# Reshaping a minibinder against a Rhizobium DUF3077 protein

Our target was a DUF3077 domain-containing protein from Rhizobium: MNQLRLRVAIASRWRISPANCGDVFAAPNQRCQSMTDNTTADTDNEQQRLADLAEIGDVDLSQFVPGTFGCHEAMHTASLMLDMTDDHLLQHPAILADPEFYRLAGNVHEALFALYQAIGEKHLAD

We started from this 92-residue minibinder: DEREIKQIEFIINFIRKQKSPNEEQFLFLVNQVFFFVKRKARSKEKRKYYFEVLLENLEKLIREEKDEEKKKSMIILYELLLKLRDEMLSKN

The two are predicted to dock like this:
């Protein structure tokens, strides 16, 4: 099956060995620790992000910047969620039967697609 | 239409920025096309139109590319997208 071959080729890409990704170190992204604090309606989301960051404790963030294996894991996770949303949510009879559920599931897919694109753009930049 | 154009512009601009495109970048772009077309180009007519526009823009980029190594890489991507097109147009 030609489509299966293309999907297998894509999936096999996600099995990048730790040696390939673990030895590649992008320049430290100093912006991982910086904040742009505004008094707009978006400050709640930034505050939650910083609280979540503090909760993970003493994680070495340099292992998760674009170009690292940690960032590759995030990109791969986003693609898996896109597959699940396409194949299981957007095709589910309960979702298809309800216009509000279908609209909300479509919004989930759109957000996941934007996330996947944003991660991949930075992670795979030359 | 507008969303299709923006998505195609993303792909073309991403390729244009690369000096030495690699296999991981090709898989990323093929995935981008797959997820977009599967969700947003639901009819066979829309899928056909999307791929025609995408491939035409990539052909132009290939013709204009002066770096022979990058040109060879873009031809590989073009062939991958042709295979993806054939798979996605053959589905009901």
């Amino acid at each position: 099956m030609n489509q299966l071959r293309l999907r297998v080729a894509i999936a096999s890409r996600w099995r990048i060995s730790p040696a390939n990704c673990g030895d590649v170190f992008a320049a430290p992204n100093q912006r991982c620790q910086s904040m742009t604090d505004n008094t707009t309606a978006d400050t709640d989301n930034e505050q939650q992000r910083l609280a979540d960051l503090a909760e993970i404790g003493d994680v070495d963030l340099s292992q998760f910047v674009p170009g690292t294996f940690g960032c590759h894991e995030a990109m791969h996770t986003a693609s898996l969620m896109l597959d699940m949303t396409d194949d299981h949510l957007l095709q589910h009879p309960a979702i298809l039967a309800d216009p509000e559920f279908y609209r909300l599931a479509g919004n989930v897919h759109e957000a996941l697609f934007a996330l996947y694109q944003a991660i991949g753009e930075k992670h795979l930049a030359d | 239409d507008e969303r299709e154009i923006k998505q195609i512009e993303f792909i073309i601009n991403f390729i244009r920025k690369q000096k030495s495109p690699n296999e991981e970048q090709f898989l990323f772009l093929v995935n981008q096309v797959f997820f977009f077309v599967k969700r947003k180009a639901r009819s066979k007519e829309k899928r056909k139109y999307y791929f025609e526009v995408l491939l035409e823009n990539l052909e132009k980029l290939i013709r204009e590319e002066k770096d022979e190594e990058k040109k060879k890489s873009m031809i590989i991507l073009y062939e991958l997208l042709l295979k993806l097109r054939d798979e996605m147009l053959s589905k009901n």

The site was mostly helical. Target L82, F113, Y116 and L124 offered nonpolar surface, flanked by acidic D83, D86 and D87 at one end and E121 and D126 at the other. The binder's second helix made most of the contacts, helped by its first helix and the loop between them.

Every structure and outcome here came from computed predictions, not from measurements. Each variant put its swaps into the best design so far, and only improvements were carried forward.

## S20→F and F28→A

The backbone of loop residue S20 hydrogen-bonded to target D126, while F28, in helix 2, lay against target Y116, Q117, G120 and L124. By the model's reckoning, this variant was a far weaker binder than the start. No reliable placement emerged. Losing the F28 ring was the likely cause, though the loop swap may have contributed.

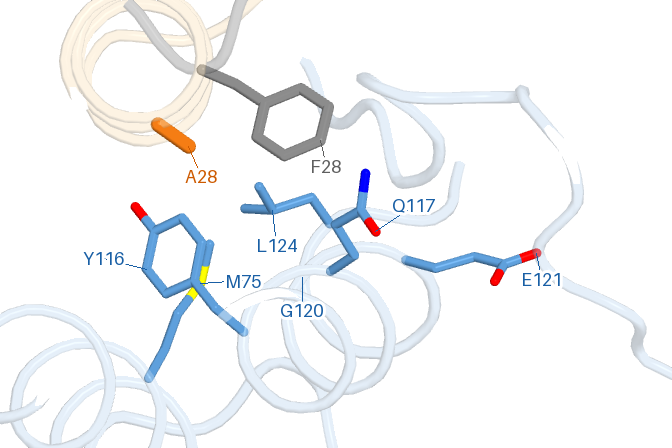
F28→A near target Y116, Q117, G120 and L124, with the old side chain gray, the new one orange and target residues blue. In every panel, a dashed line is a polar contact in that particular model; the discussion ignores those that don't recur across predictions.

## L27→D and Q32→N

In helix 2, L27 touched target I10, and Q32 met target F113, Y116 and Q117. Incorporating these swaps boosted predicted affinity, so both stayed. D27 only grazed target A11. N32 retained target F113 and a hydrogen bond to Q117, which now also bonded to binder Q7. Perhaps the shorter amide made room for that arrangement.

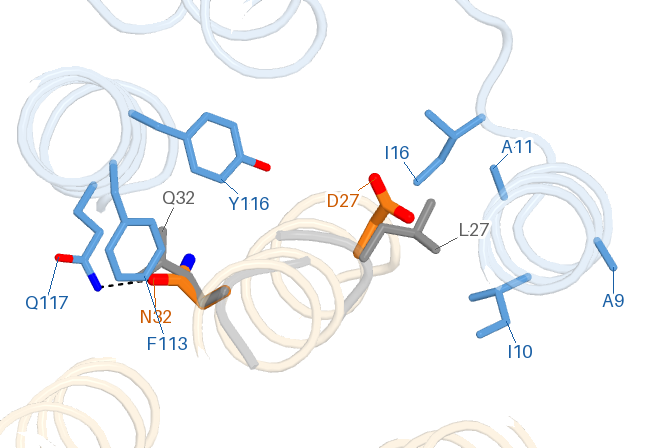
Q32→N and L27→D near target I10, A11, F113 and Q117.

## Q7→S and F10→R

In helix 1, Q7 met target F113 and Q117, and F10 rested on target Q117 and E121. Put simply, the swaps made the modelled binder stick less tightly. The binder shifted, S7 lost steady contact, and R10 hydrogen-bonded to target Q117. That bond apparently could not replace the lost packing.

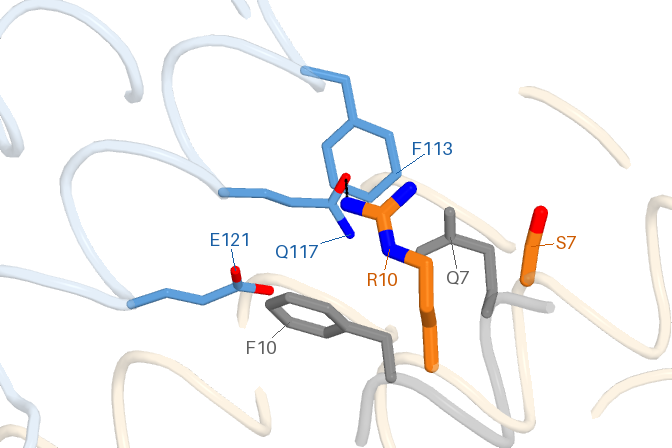
F10→R and Q7→S near target F113, Q117 and E121.

## R3→K and K83→E

R3, in helix 1, had no steady partner, and K83, in helix 4, sat near the like charge of target R13. Given these swaps, the binder was expected to bind no differently. K3 brushed target E110 and E83 made no lasting contact, suggesting that the repulsion had mattered little.

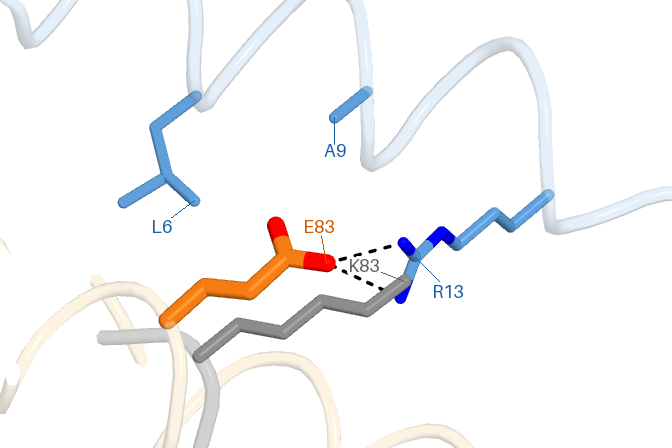
K83→E near target L6, A9 and R13.

## N32→G and K40→Y

N32 touched target F113 and hydrogen-bonded to Q117; K40, further along the binder's second helix, had no stable contact. The model's call was no real difference. The binder moved, with G32 skimming target F113 and Y116, and Y40 skimming target H109 and E110. New contacts, including binder F14 against target E121, may have compensated for the missing amide.

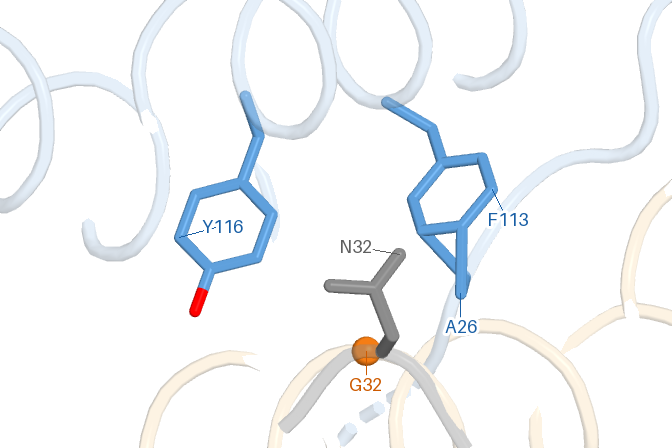
N32→G near target F113 and Y116, with the old binder laid onto the new pose.

## K38→R and R39→S

In helix 2, K38 touched target D86 and formed a salt bridge with D87. Binder R39 lay along target L90 and H109 and hydrogen-bonded to Y102. The model reckoned this variant about as good as the best design so far. R38 paired with target D83 and D86, though near positive R7, and binder S39 hydrogen-bonded to target H109. Gains and losses plausibly cancelled.

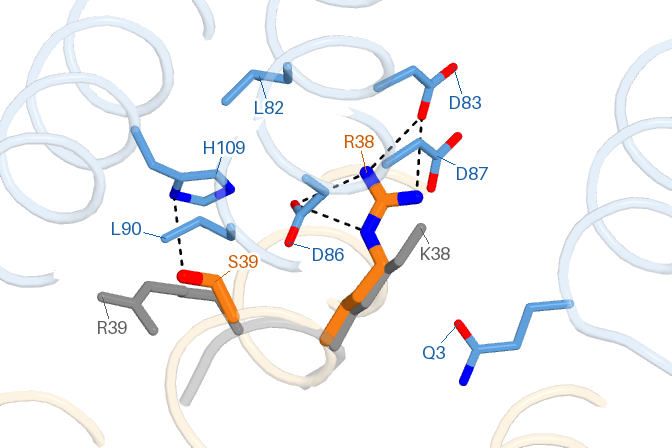
K38→R and R39→S near target D83, D86, D87 and H109.

## F26→I and K91→Q

F26, in helix 2, had no steady target contact, and K91, in the binder's tail, touched target Q3. Incorporating the pair raised computed affinity, and both were carried forward. Neither new residue held a target contact, so the contacts left this gain unexplained.

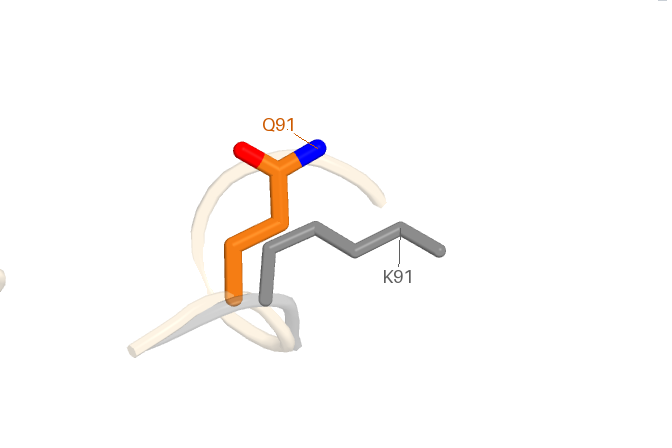
K91→Q, with the old binder laid onto the new pose and no target residue close enough to draw.

## K6→N and R39→F

K6, in helix 1, lacked a partner, while R39 still reached target L90, H109 and Y102. In short, the binder was predicted to stick less tightly. In a shifted pose, N6 remained unengaged and F39 met target L90, G106 and H109. The ring could not hydrogen-bond to target Y102, but serine had lost that bond too, so bulk may also have mattered.

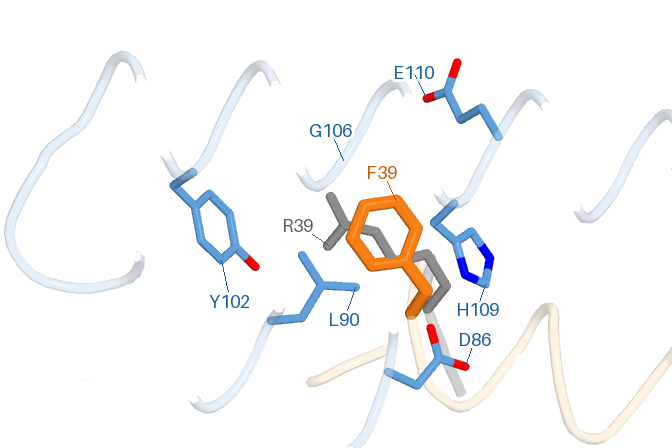
R39→F near target L90, Y102, G106 and H109.

## F10→Y and L84→G

F10 rested on target Q117; L84, in helix 4, made no regular contact. With these swaps, the binder was expected to bind worse. Y10 added a hydrogen bond to target E121, and G84 grazed target W14, but the binder moved and its K17 lost a salt bridge to target E121. The hydroxyl may have competed with lysine, or glycine may have loosened its helix.

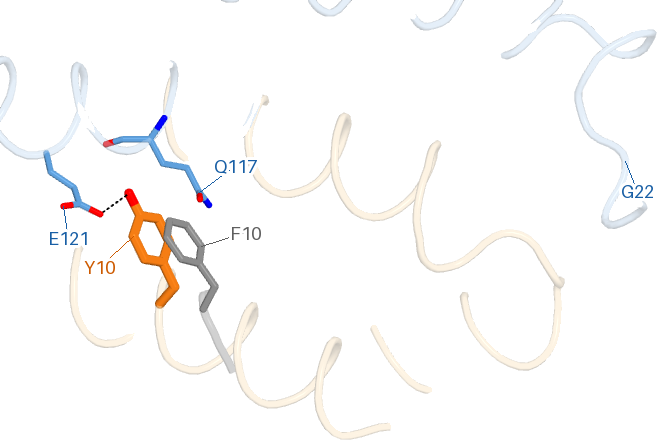
F10→Y near target Q117 and E121.

## I5→F and L84→I

Neither I5, in helix 1, nor L84 steadily touched the target. The predicted verdict was essentially no change. The binder shifted, with F5 still unengaged and I84 against target I10. Unlike glycine, isoleucine probably preserved the hydrophobic bulk at position 84.

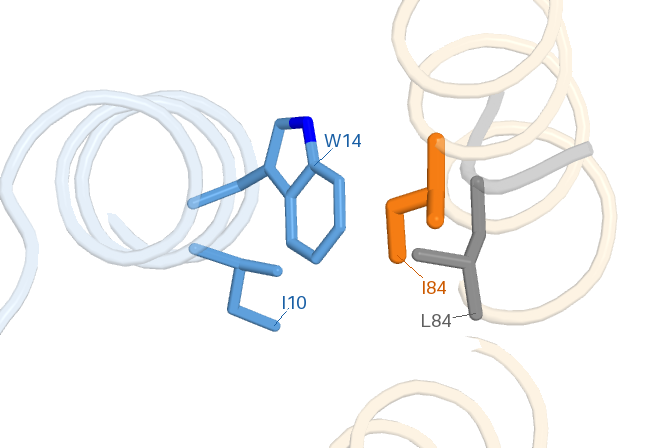
L84→I near target I10 and W14.

## F34→R and K40→Y

In helix 2, F34 leaned on target R7, while K40 remained without a partner. By the model's reckoning, this variant bound more strongly, and it became the best design so far. The binder resettled, R34 formed a salt bridge with target D83, and Y40 only brushed target E110. Charge pairing seemed the likelier explanation, although R34 was never tested alone.

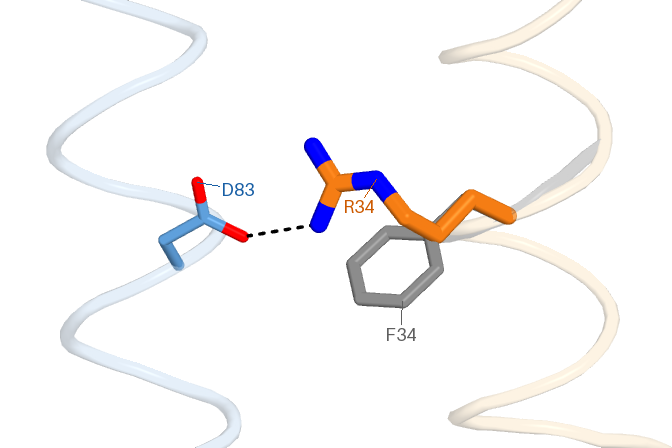
F34→R near target D83, with the old binder laid onto the new pose.

## K19→H and K38→Y

Loop residue K19 hydrogen-bonded through its backbone to target D126, and K38 met target D86 and D87. Incorporating these swaps reduced predicted affinity. H19 kept the backbone bond. Y38 hydrogen-bonded to target Q91 and the D86 backbone, but the salt bridge disappeared, and binder R39 lost target L90 and Y102. A neutral ring probably suited this acidic patch poorly.

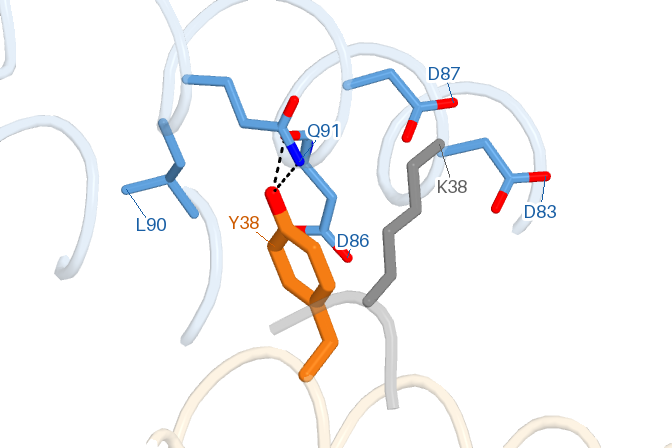
K38→Y near target D86, D87, L90 and Q91.

## Q18→R and F35→H

Loop residue Q18 touched target D126, and F35, in helix 2, sat among target S79, L82, D83, F113 and Y116. Put simply, the modelled binder stuck more tightly, and both swaps stayed. In the adjusted pose, R18 hydrogen-bonded to the backbone of target E121 and L124. H35 kept most of the ring's packing and, along with binder N31, hydrogen-bonded to target S79. Either swap could have helped by satisfying polar groups.

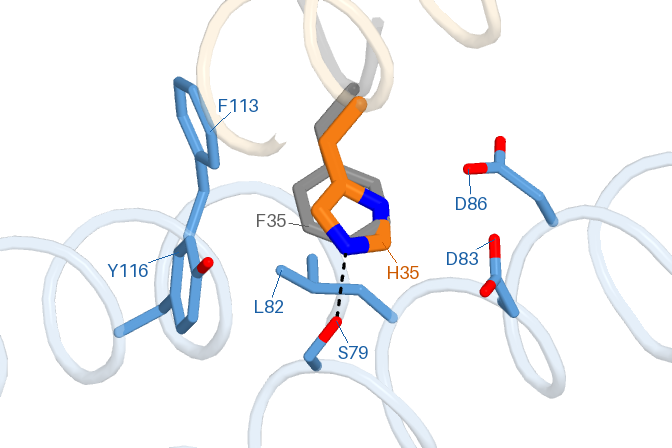
F35→H near target S79, L82, F113 and Y116.

## Q7→N and R42→K

Q7 touched target F113 and hydrogen-bonded to Q117, while binder loop residue R42 paired with target D86. Given these swaps, the binder was expected to bind much as before. N7 barely reached its former partners, and K42 grazed target Q91. The original contacts thus appeared dispensable here.

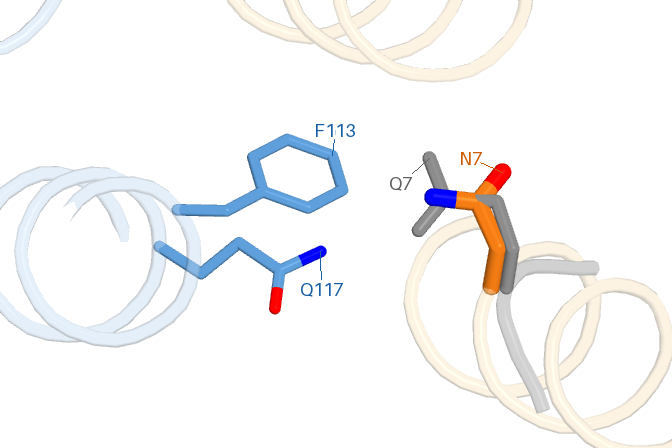
Q7→N near target F113 and Q117.

## K6→Y and K38→H

K6 still lacked a partner, while K38 now bridged target D83 and D87 and touched D86. The model's call was weaker binding. The binder shifted, Y6 met target P18, and H38 kept only target D86. Histidine, shorter and mostly uncharged, probably could not serve those acids as lysine had.

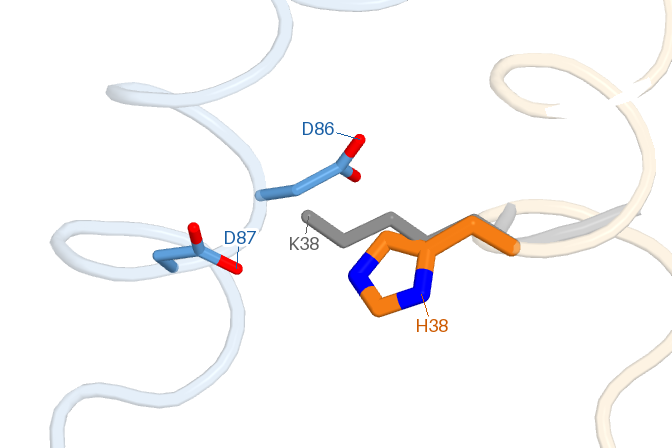
K38→H near target D86 and D87, with the old binder laid onto the new pose.

## H35→K and R39→Y

H35 nestled among target S79, L82, F113 and Y116, and R39 reached target L90, H109 and Y102. The model judged this variant a weaker binder than the best design so far. As the binder moved, K35 gained a salt bridge to target D83 but lost L82 and F113. Binder Y39 lost target Y102, and binder N31 lost its hydrogen bonds to target S79 and Y116. The new charge pair seemingly could not offset a poorer fit.

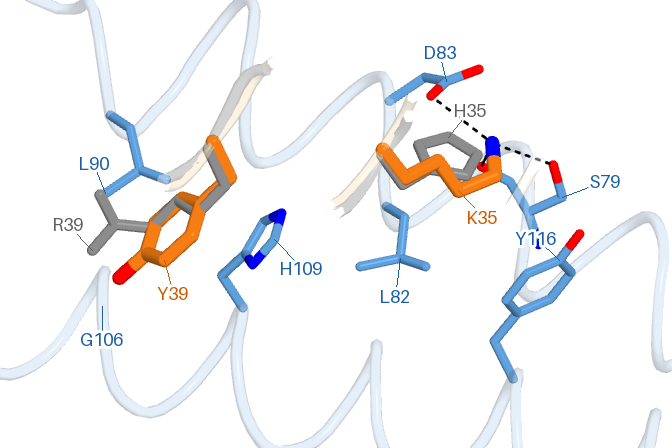
H35→K and R39→Y near target S79, D83, L90 and H109, with the old binder laid onto the new pose.

## F10→L and R39→I

F10 lay on target Q117, and R39 still spanned target L90, H109 and Y102. Incorporating these swaps sharply reduced predicted affinity. L10 touched target Q117 and E121, while I39 met target H109, E110 and F113. The binder shifted, its Q7 losing target F113 and Q117, and its K17 losing target E121. That wider disruption may have explained the size of the drop.

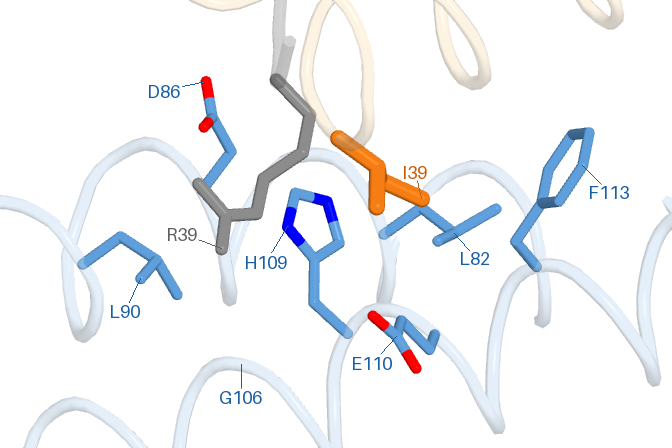
R39→I near target L90, H109, E110 and F113.

## R18→L and R42→N

R18 bonded to the backbone of target E121 and L124, and R42 paired with target D86. In plain terms, the binder was predicted to stick far less tightly. In a shifted pose, L18 scarcely reached target D126 and N42 had no steady partner. Since the salt bridge at 42 had seemed dispensable, leucine's inability to make side-chain hydrogen bonds was the likelier cause, though both swaps removed positive charge.

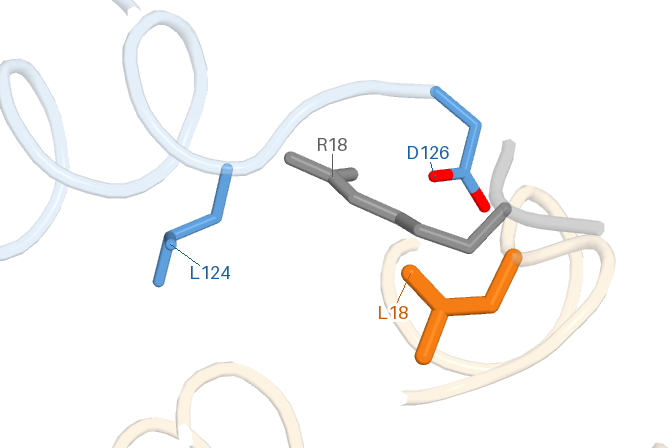
R18→L near target L124 and D126, with the old binder laid onto the new pose.

## The final design: Q18→R, F26→I, L27→D, Q32→N, F34→R, F35→H, K40→Y and K91→Q

The overall best was the variant that added Q18→R and F35→H. It had a confidently modelled interface and was predicted to bind far better than the start.

Its sequence was: DEREIKQIEFIINFIRKRKSPNEEQIDFLVNNVRHFVKRYARSKEKRKYYFEVLLENLEKLIREEKDEEKKKSMIILYELLLKLRDEMLSQN

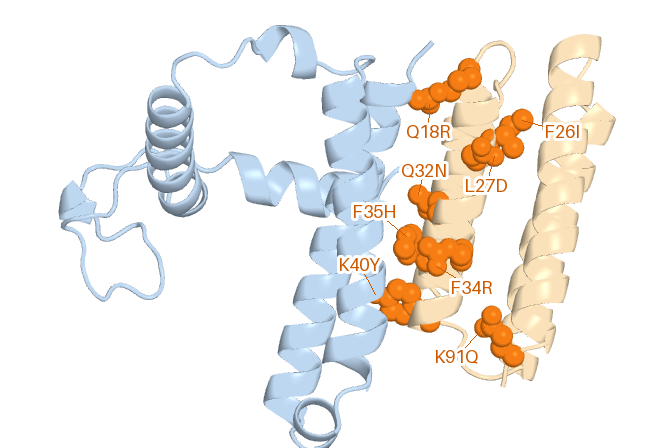
The final complex, with the target pale blue, the binder pale orange and side chains that differ from the start as orange spheres.

So what did this target want? Because swaps came in pairs, the lessons for single positions remained inferences. At the centre, the predictions favored rings: binder F28 against target M75, Y116, G120 and L124, and binder H35 packing while hydrogen-bonding to target S79. Binder N31 and N32 added hydrogen bonds, though glycine was tolerated at 32.

At the flanks, they favored long, positive side chains: binder R34 and K38 at the patch formed by target D83, D86 and D87, and binder K17 and R18 toward target E121 through D126. They also favored keeping binder F10 and R39, although serine at 39 was tolerated alongside R38.

The binder changes to avoid, by these predictions, were stripping the ring from 10, 28 or 35, adding a hydroxyl at 10, putting neutral rings at 38, placing bulky nonpolar or aromatic residues at 39, and trading the arginine at 18 for a side chain unable to hydrogen-bond.